The target is the uncharacterized 12.7 kDa protein in the trpE 5' region of Spirochaeta aurantia.

Target sequence: MATDASYAAFVVDQAGPRLRVRVGRMFGEYALYVDEKVVGFLCDNRTLLKPTDAGREFFENPEIGHPYPGAKDYWVADDVVEEAPRFQDLLRVTAAALPAPKPRKAKTKTPGAQP

Starting minibinder sequence: NNYDYGPSAYEIIRKAKEKLLDEFLSNGGKVSKKTIERLEKYVPYMEEIVKDFIEENSDYEDLVEFGKHLLRELKSIKEILKKAKQ

The two are predicted to dock like this:
């Protein structure tokens, strides 16, 4: 079982243009990033988000999912994804609750230095 | 496009292990030479890819733990192959 590229594109479209959202490939599944923080995974055509206190109010009885056996608990957010404004608010509060990414030095590339 | 084909890398590895174990148990601990040769190529190839993924994503604990899970599954396949060759 894997996640279709079309499903990943749908999730990114639902996240809208205001958040800095992207996906990264994970051997047939995807990591979901907001502001370069991992907020969850797309696995088996489902959206799995990290549980946070701020995100809890977006669910009545969140279903628990795992990207693999023995992983930490994630919330299955498929119903929330269908409501774009609600999904966007959930992503925003989830990313805000996670640690900021570490600053990295910008890599400088000399044009033509490597073919 | 390769990632449109089928199961996740987890599912590919899990199914390979399941099929290998089924052959091993069904044939008194014997596995065909063709199966051993195929998996002995596949496993180190996937191990290198998973290790590169872990290194590239070392800042992200969630991704590192996913990669480590895949390495544990690949190690399990290697252990079954080792027993099948004895």
């Amino acid at each position: 079982m894997a996640t279709d590229a079309s499903y990943a594109a749908f999730v990114v479209d639902q996240a809208g243009p205001r958040l800095r959202v992207r996906v990264g490939r994970m051997f047939g599944e995807y990591a979901l990033y907001v502001d370069e923080k991992v907020v969850g995974f797309l696995c088996d055509n489902r959206t799995l988000l990290k549980p946070t206190d701020a995100g809890r109010e977006f669910f009545e009885n969140p279903e628990i999912g795992h990207p693999y056996p023995g992983a930490k608990d994630y919330w299955v957010a498929d119903d929330v994804v269908e409501e774009a404004p609600r999904f966007q608010d959930l992503l925003r509060v989830t990313a805000a609750a996670l640690p900021a990414p570490k600053p990295r030095k910008a890599k400088t590339k000399t044009p033509g230095a490597q073919p | 496009n390769n990632y449109d084909y089928g199961p996740s890398a987890y599912e590919i590895i899990r199914k390979a292990k399941e099929k290998l174990l089924d052959e091993f148990l069904s044939n008194g601990g014997k596995v065909s030479k063709k199966t051993i040769e195929r998996l002995e190529k596949y496993v180190p190839y996937m191990e290198e890819i998973v290790k590169d993924f872990i290194e590239e994503n070392s800042d992200y604990e969630d991704l590192v733990e996913f990669g480590k899970h895949l390495l544990r599954e690949l190690k399990s396949i290697k252990e079954i192959l080792k027993k099948a060759k004895q």

All structures and binding outcomes here were predicted by computation, not measured.

The first candidate carried N57S and F66M. The binder's N57, in helix 2, had grazed target Y33, while F66, in helix 3, had rested against target M26 and Y68. Applied to this binder, the pair was predicted to be detrimental, so the start remained the parent sequence. S57 made no steady contact, and M66 added target F41 and P67, but the binder shifted and lost packing on target M26 and F27 elsewhere, which may explain the decline.

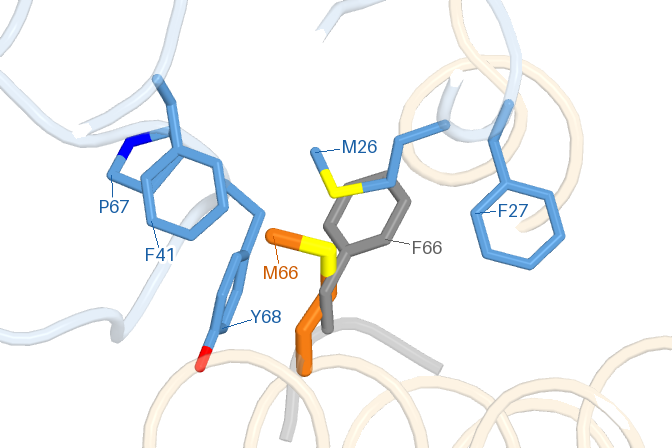
F66M near target M26, F41, P67 and Y68, with the old side chain gray, the new one orange and target residues blue. The close-ups each come from a single predicted structure, whose polar contacts are dashed; a bond that most other predictions lack is treated as absent in the text.

Next came A9V and E65M. In helix 1, A9 had packed against target F27 and shared a backbone hydrogen bond with it, while E65, in helix 3, had skimmed target Y68. This candidate was predicted to bind much like the parent sequence and was not kept. Both new residues repeated the old contacts, so their added hydrophobic surface apparently went unused.

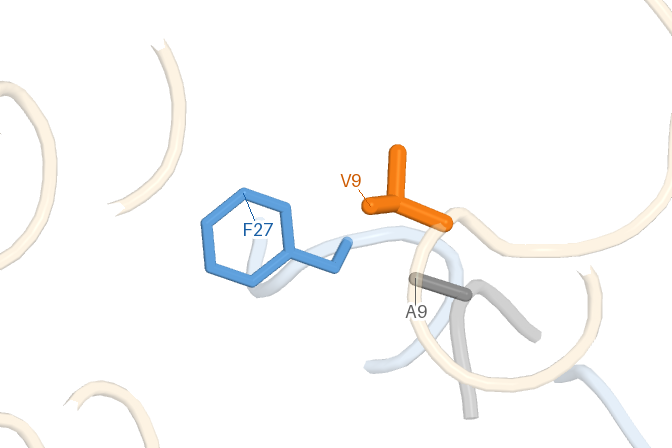
A9V beside target F27.

P7V and L63W altered a loop proline that had brushed target M1 and A2 and a helix 3 leucine seated on target M26 and F41. Introduced into the parent sequence, they produced a large predicted loss in binding and were discarded. No reliable bound arrangement emerged. Tryptophan may have been too bulky for the leucine's space, though neither mutation was tested alone.

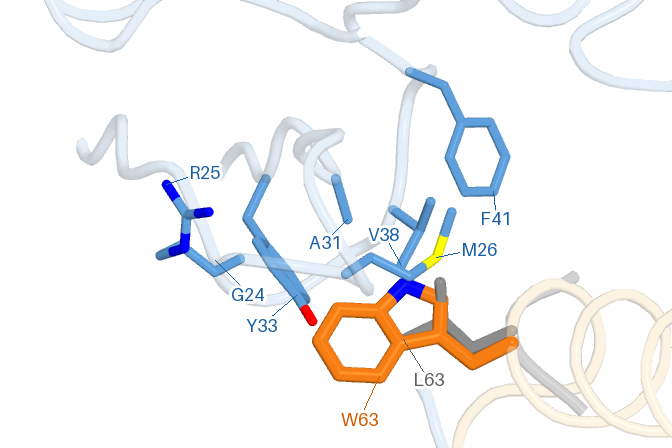
L63W among target M26, A31, Y33, V38 and F41.

E11A and D62E followed. E11, in helix 1, had touched target M1, and D62, in helix 3, had contacted target F41, with a salt bridge to K50 and a hydrogen bond to Y74. Predicted binding improved, and this became the parent sequence. A11 still touched M1, while E62 kept F41 and the salt bridge, gave up the Y74 bond and added packing against target V38 and K50. Glutamate's extra methylene plausibly supplied nonpolar contact without sacrificing charge, although E11A may have contributed.

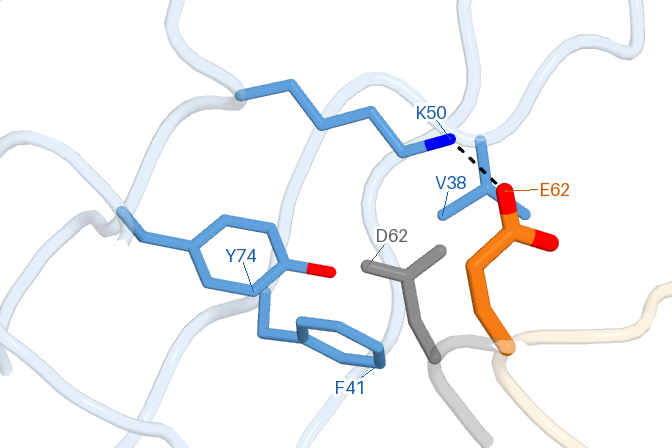
D62E with target V38, F41, K50 and Y74.

H69F replaced a helix 3 histidine that had leaned on target Y68. For this variant, binding was expected to be on par with the parent sequence, which was retained. F69 reached target P69 as well as Y68, but the binder's Y10 lost a backbone hydrogen bond to target F27, perhaps offsetting that gain.

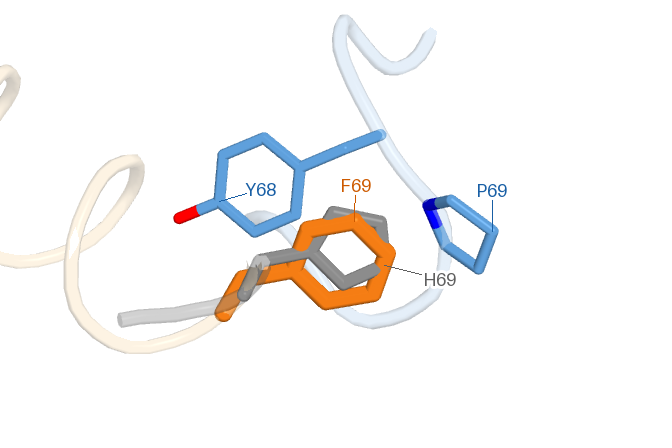
H69F beside target Y68 and P69.

Another candidate combined S8L and E61I. The loop residue S8 had hydrogen-bonded to the backbone of target F27 and touched G28, whereas E61, in helix 3, had no lasting contact. The pair was predicted to be neutral and was set aside. L8 only grazed the target and I61 made no steady contact, suggesting that neither found a hydrophobic niche.

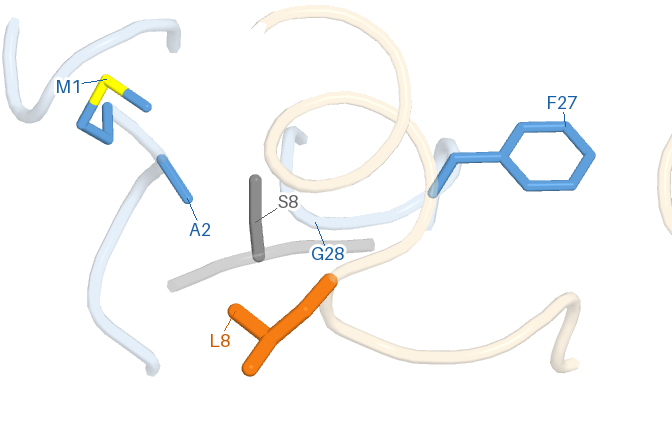
S8L near target M1, A2, F27 and G28.

H69F was then paired with A9G, changing residues that had packed against target Y68 and F27, respectively. This candidate was modelled to bind more tightly, and both mutations were carried forward. F69 again met target Y68 and P69, while G9 lost its packing on F27 but kept the backbone hydrogen bond. Since H69F alone had been neutral, glycine appeared to matter, by itself or in combination. It may have eased the backbone's fit against F27, though the contacts did not explain the gain.

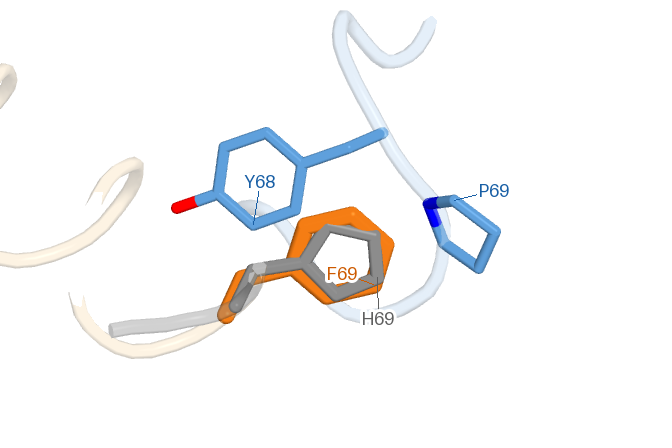
H69F, made together with A9G, beside target Y68 and P69.

P7D was tried alone, at the loop proline that by then only brushed target G28. It produced a predicted gain in binding and joined the parent sequence. D7 formed a backbone-to-backbone hydrogen bond with G28, and the binder's Y5 gained one with target F27. Proline is rigid and lacks an amide hydrogen, so aspartate probably let the two loops pair more readily. Any similar benefit from the earlier P7V could have been masked by L63W.

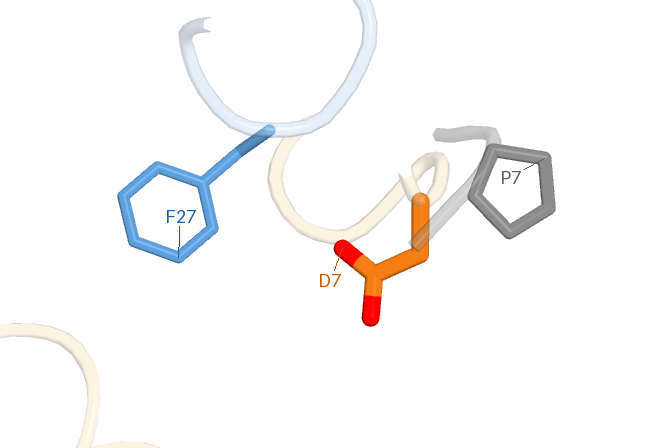
P7D near target F27.

D7E and D59K changed that same aspartate, bonded to target G28, and one in the loop before helix 3 that had held target R104 through packing, a hydrogen bond and a salt bridge. Computed binding held steady, and the parent sequence stayed. E7 lost the G28 bond, but the binder's G6 gained one. K59 gave up the salt bridge yet lay along target P101 through R104, bonding to the backbone of K102. These exchanges seemed to cancel.

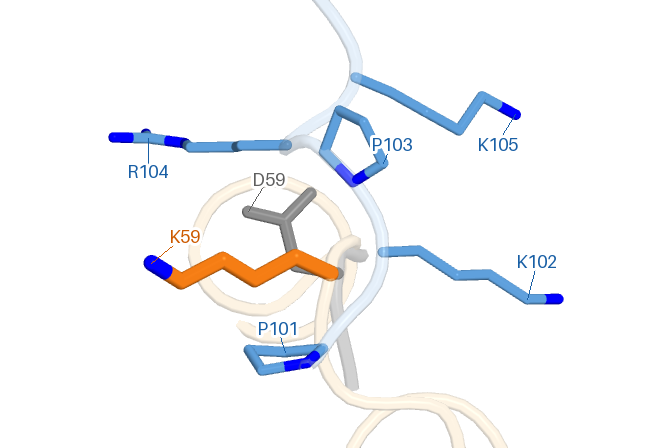
D59K alongside target P101, K102, P103 and R104.

The next pair was S8D and D59N. S8 had by then only skimmed target A2, F27 and G28, and D59 had bridged to target R104. Binding was expected to be slightly stronger, and both mutations were adopted. D8 remained peripheral, while N59 lost the salt bridge but packed against target K102 and R104 and hydrogen-bonded to the K102 backbone. Together with the lysine variant, this suggested that position 59 did not need a negative charge, though either mutation could have supplied the small gain.

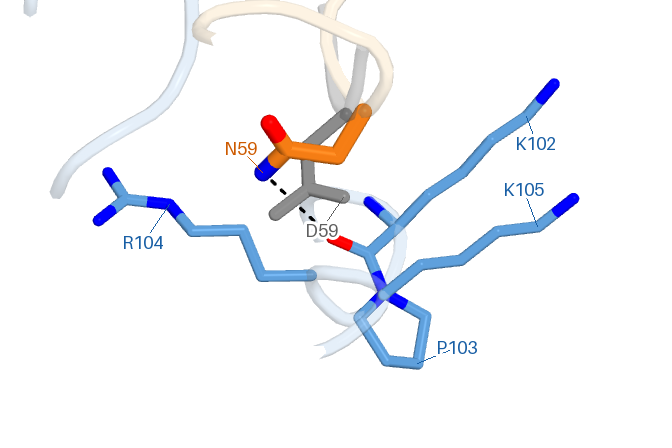
D59N near target K102, P103 and R104.

Y10M and Y60W replaced two binder tyrosines. Y10, in helix 1, had touched target Y68 and bonded to the F27 backbone, while the loop residue Y60 had nestled against target Y33, E36 and V38, hydrogen-bonding to E36. The predicted effect was neutral, and neither was kept. M10 preserved the backbone bond and traded Y68 for target E29. W60 retained Y33, V38 and the bond to the E36 backbone, but not that to its side chain. Either aromatic ring seemed able to cover this patch.

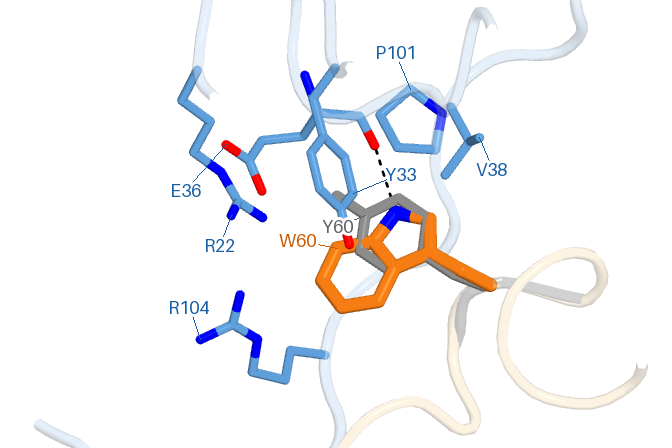
Y60W among target Y33, E36 and V38.

E55D and E62I altered glutamates that had formed salt bridges, from helix 2 to target K107 and from helix 3 to target K50. This candidate was predicted to bind more loosely and was dropped. The shorter D55 left K107 and made a backbone hydrogen bond to target R104. I62 packed against target V38, F41, K50 and Y74 but could not pair with the lysine's charge. Losing either bridge might have been responsible, although the binder's E56 took over the one to K107.

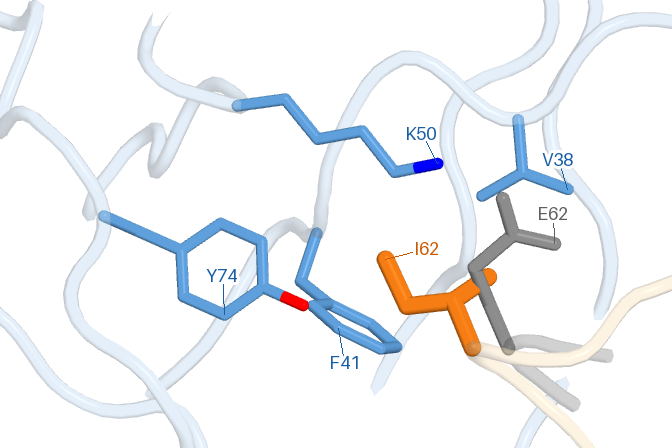
E62I with target V38, F41, K50 and Y74.

D8Y and E62L changed the aspartate that had grazed target A2, F27 and G28 and the glutamate that had engaged target V38, F41 and K50. They produced a computed loss in binding, leaving the parent sequence unchanged. Y8 settled against A2, and L62 touched F41 and K50 without a salt bridge. Both hydrophobic replacements at position 62 had thus accompanied a decline, pointing to a role for the charge, though neither was isolated.

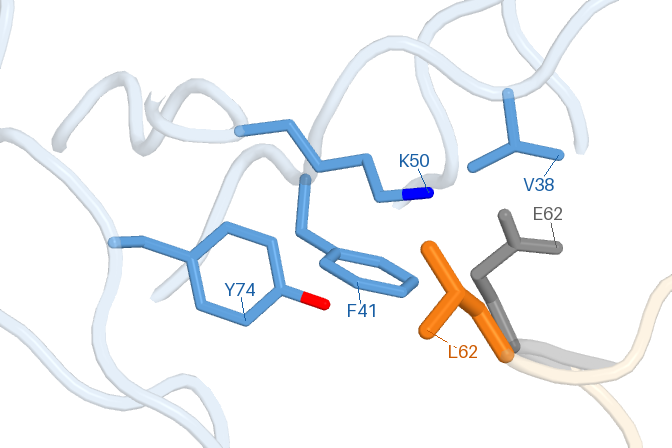
E62L with target V38, F41, K50 and Y74.

E65I and F69D both lay in helix 3, where E65 had lightly touched target Y68 and F69 had covered Y68 and P69. Modelled binding deteriorated, and the pair was rejected. I65 gained packing on Y68, while D69 kept Y68 but lost P69. A small charged side chain probably suited those rings less well than histidine or phenylalanine, though E65I may have shared the blame.

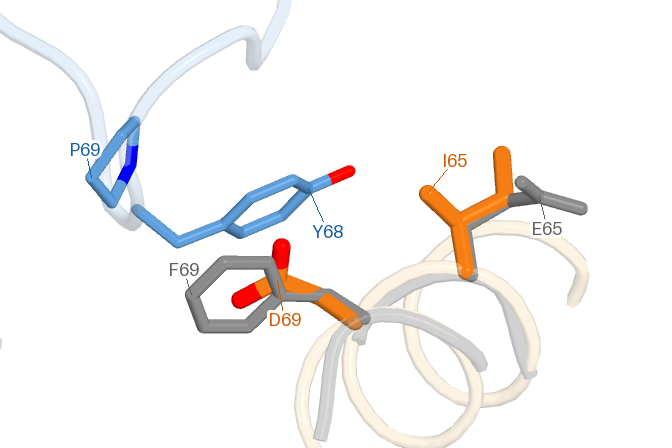
F69D and E65I beside target Y68 and P69.

The best design overall carried P7D, S8D, A9G, E11A, D59N, D62E and H69F. It was predicted to bind far better than the start, with a confidently modelled interface.

Final sequence: NNYDYGDDGYAIIRKAKEKLLDEFLSNGGKVSKKTIERLEKYVPYMEEIVKDFIEENSNYEELVEFGKFLLRELKSIKEILKKAKQ

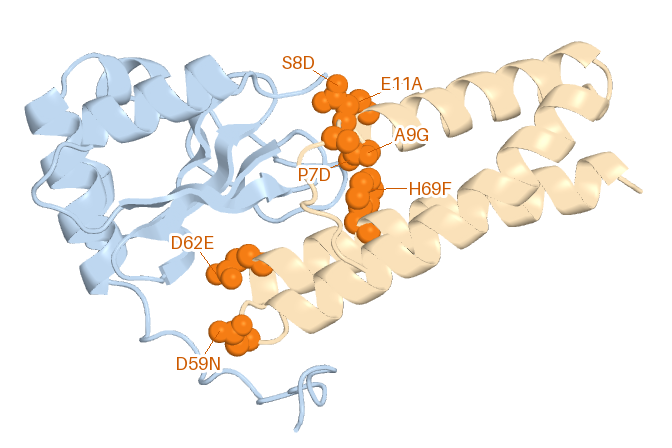
The whole final complex, with the target pale blue, the binder pale orange and side chains that differ from the start as orange spheres.

The predictions favored a binder that surrounded target M26 and F27 with hydrophobic side chains, here Y3, Y5, M46, I49, V50, F53, L63, F66 and L70. They also favored backbone pairing with target F27 and G28, best achieved with aspartate at binder position 7 and glycine at 9. Around this core, the preferred design placed an aromatic residue at 60 against target Y33 and V38, phenylalanine at 69 against target Y68 and P69, a polar residue at 59 near target K102 and R104, and glutamates at 55 and 62 to reach target K107 and K50.

Added hydrophobicity at binder positions 8, 61 and 65 brought no evident predicted benefit. The mutations to avoid, each judged only as part of a pair, were chiefly tryptophan at 63, followed by a hydrophobic residue at 62, methionine at 66 and aspartate at 69.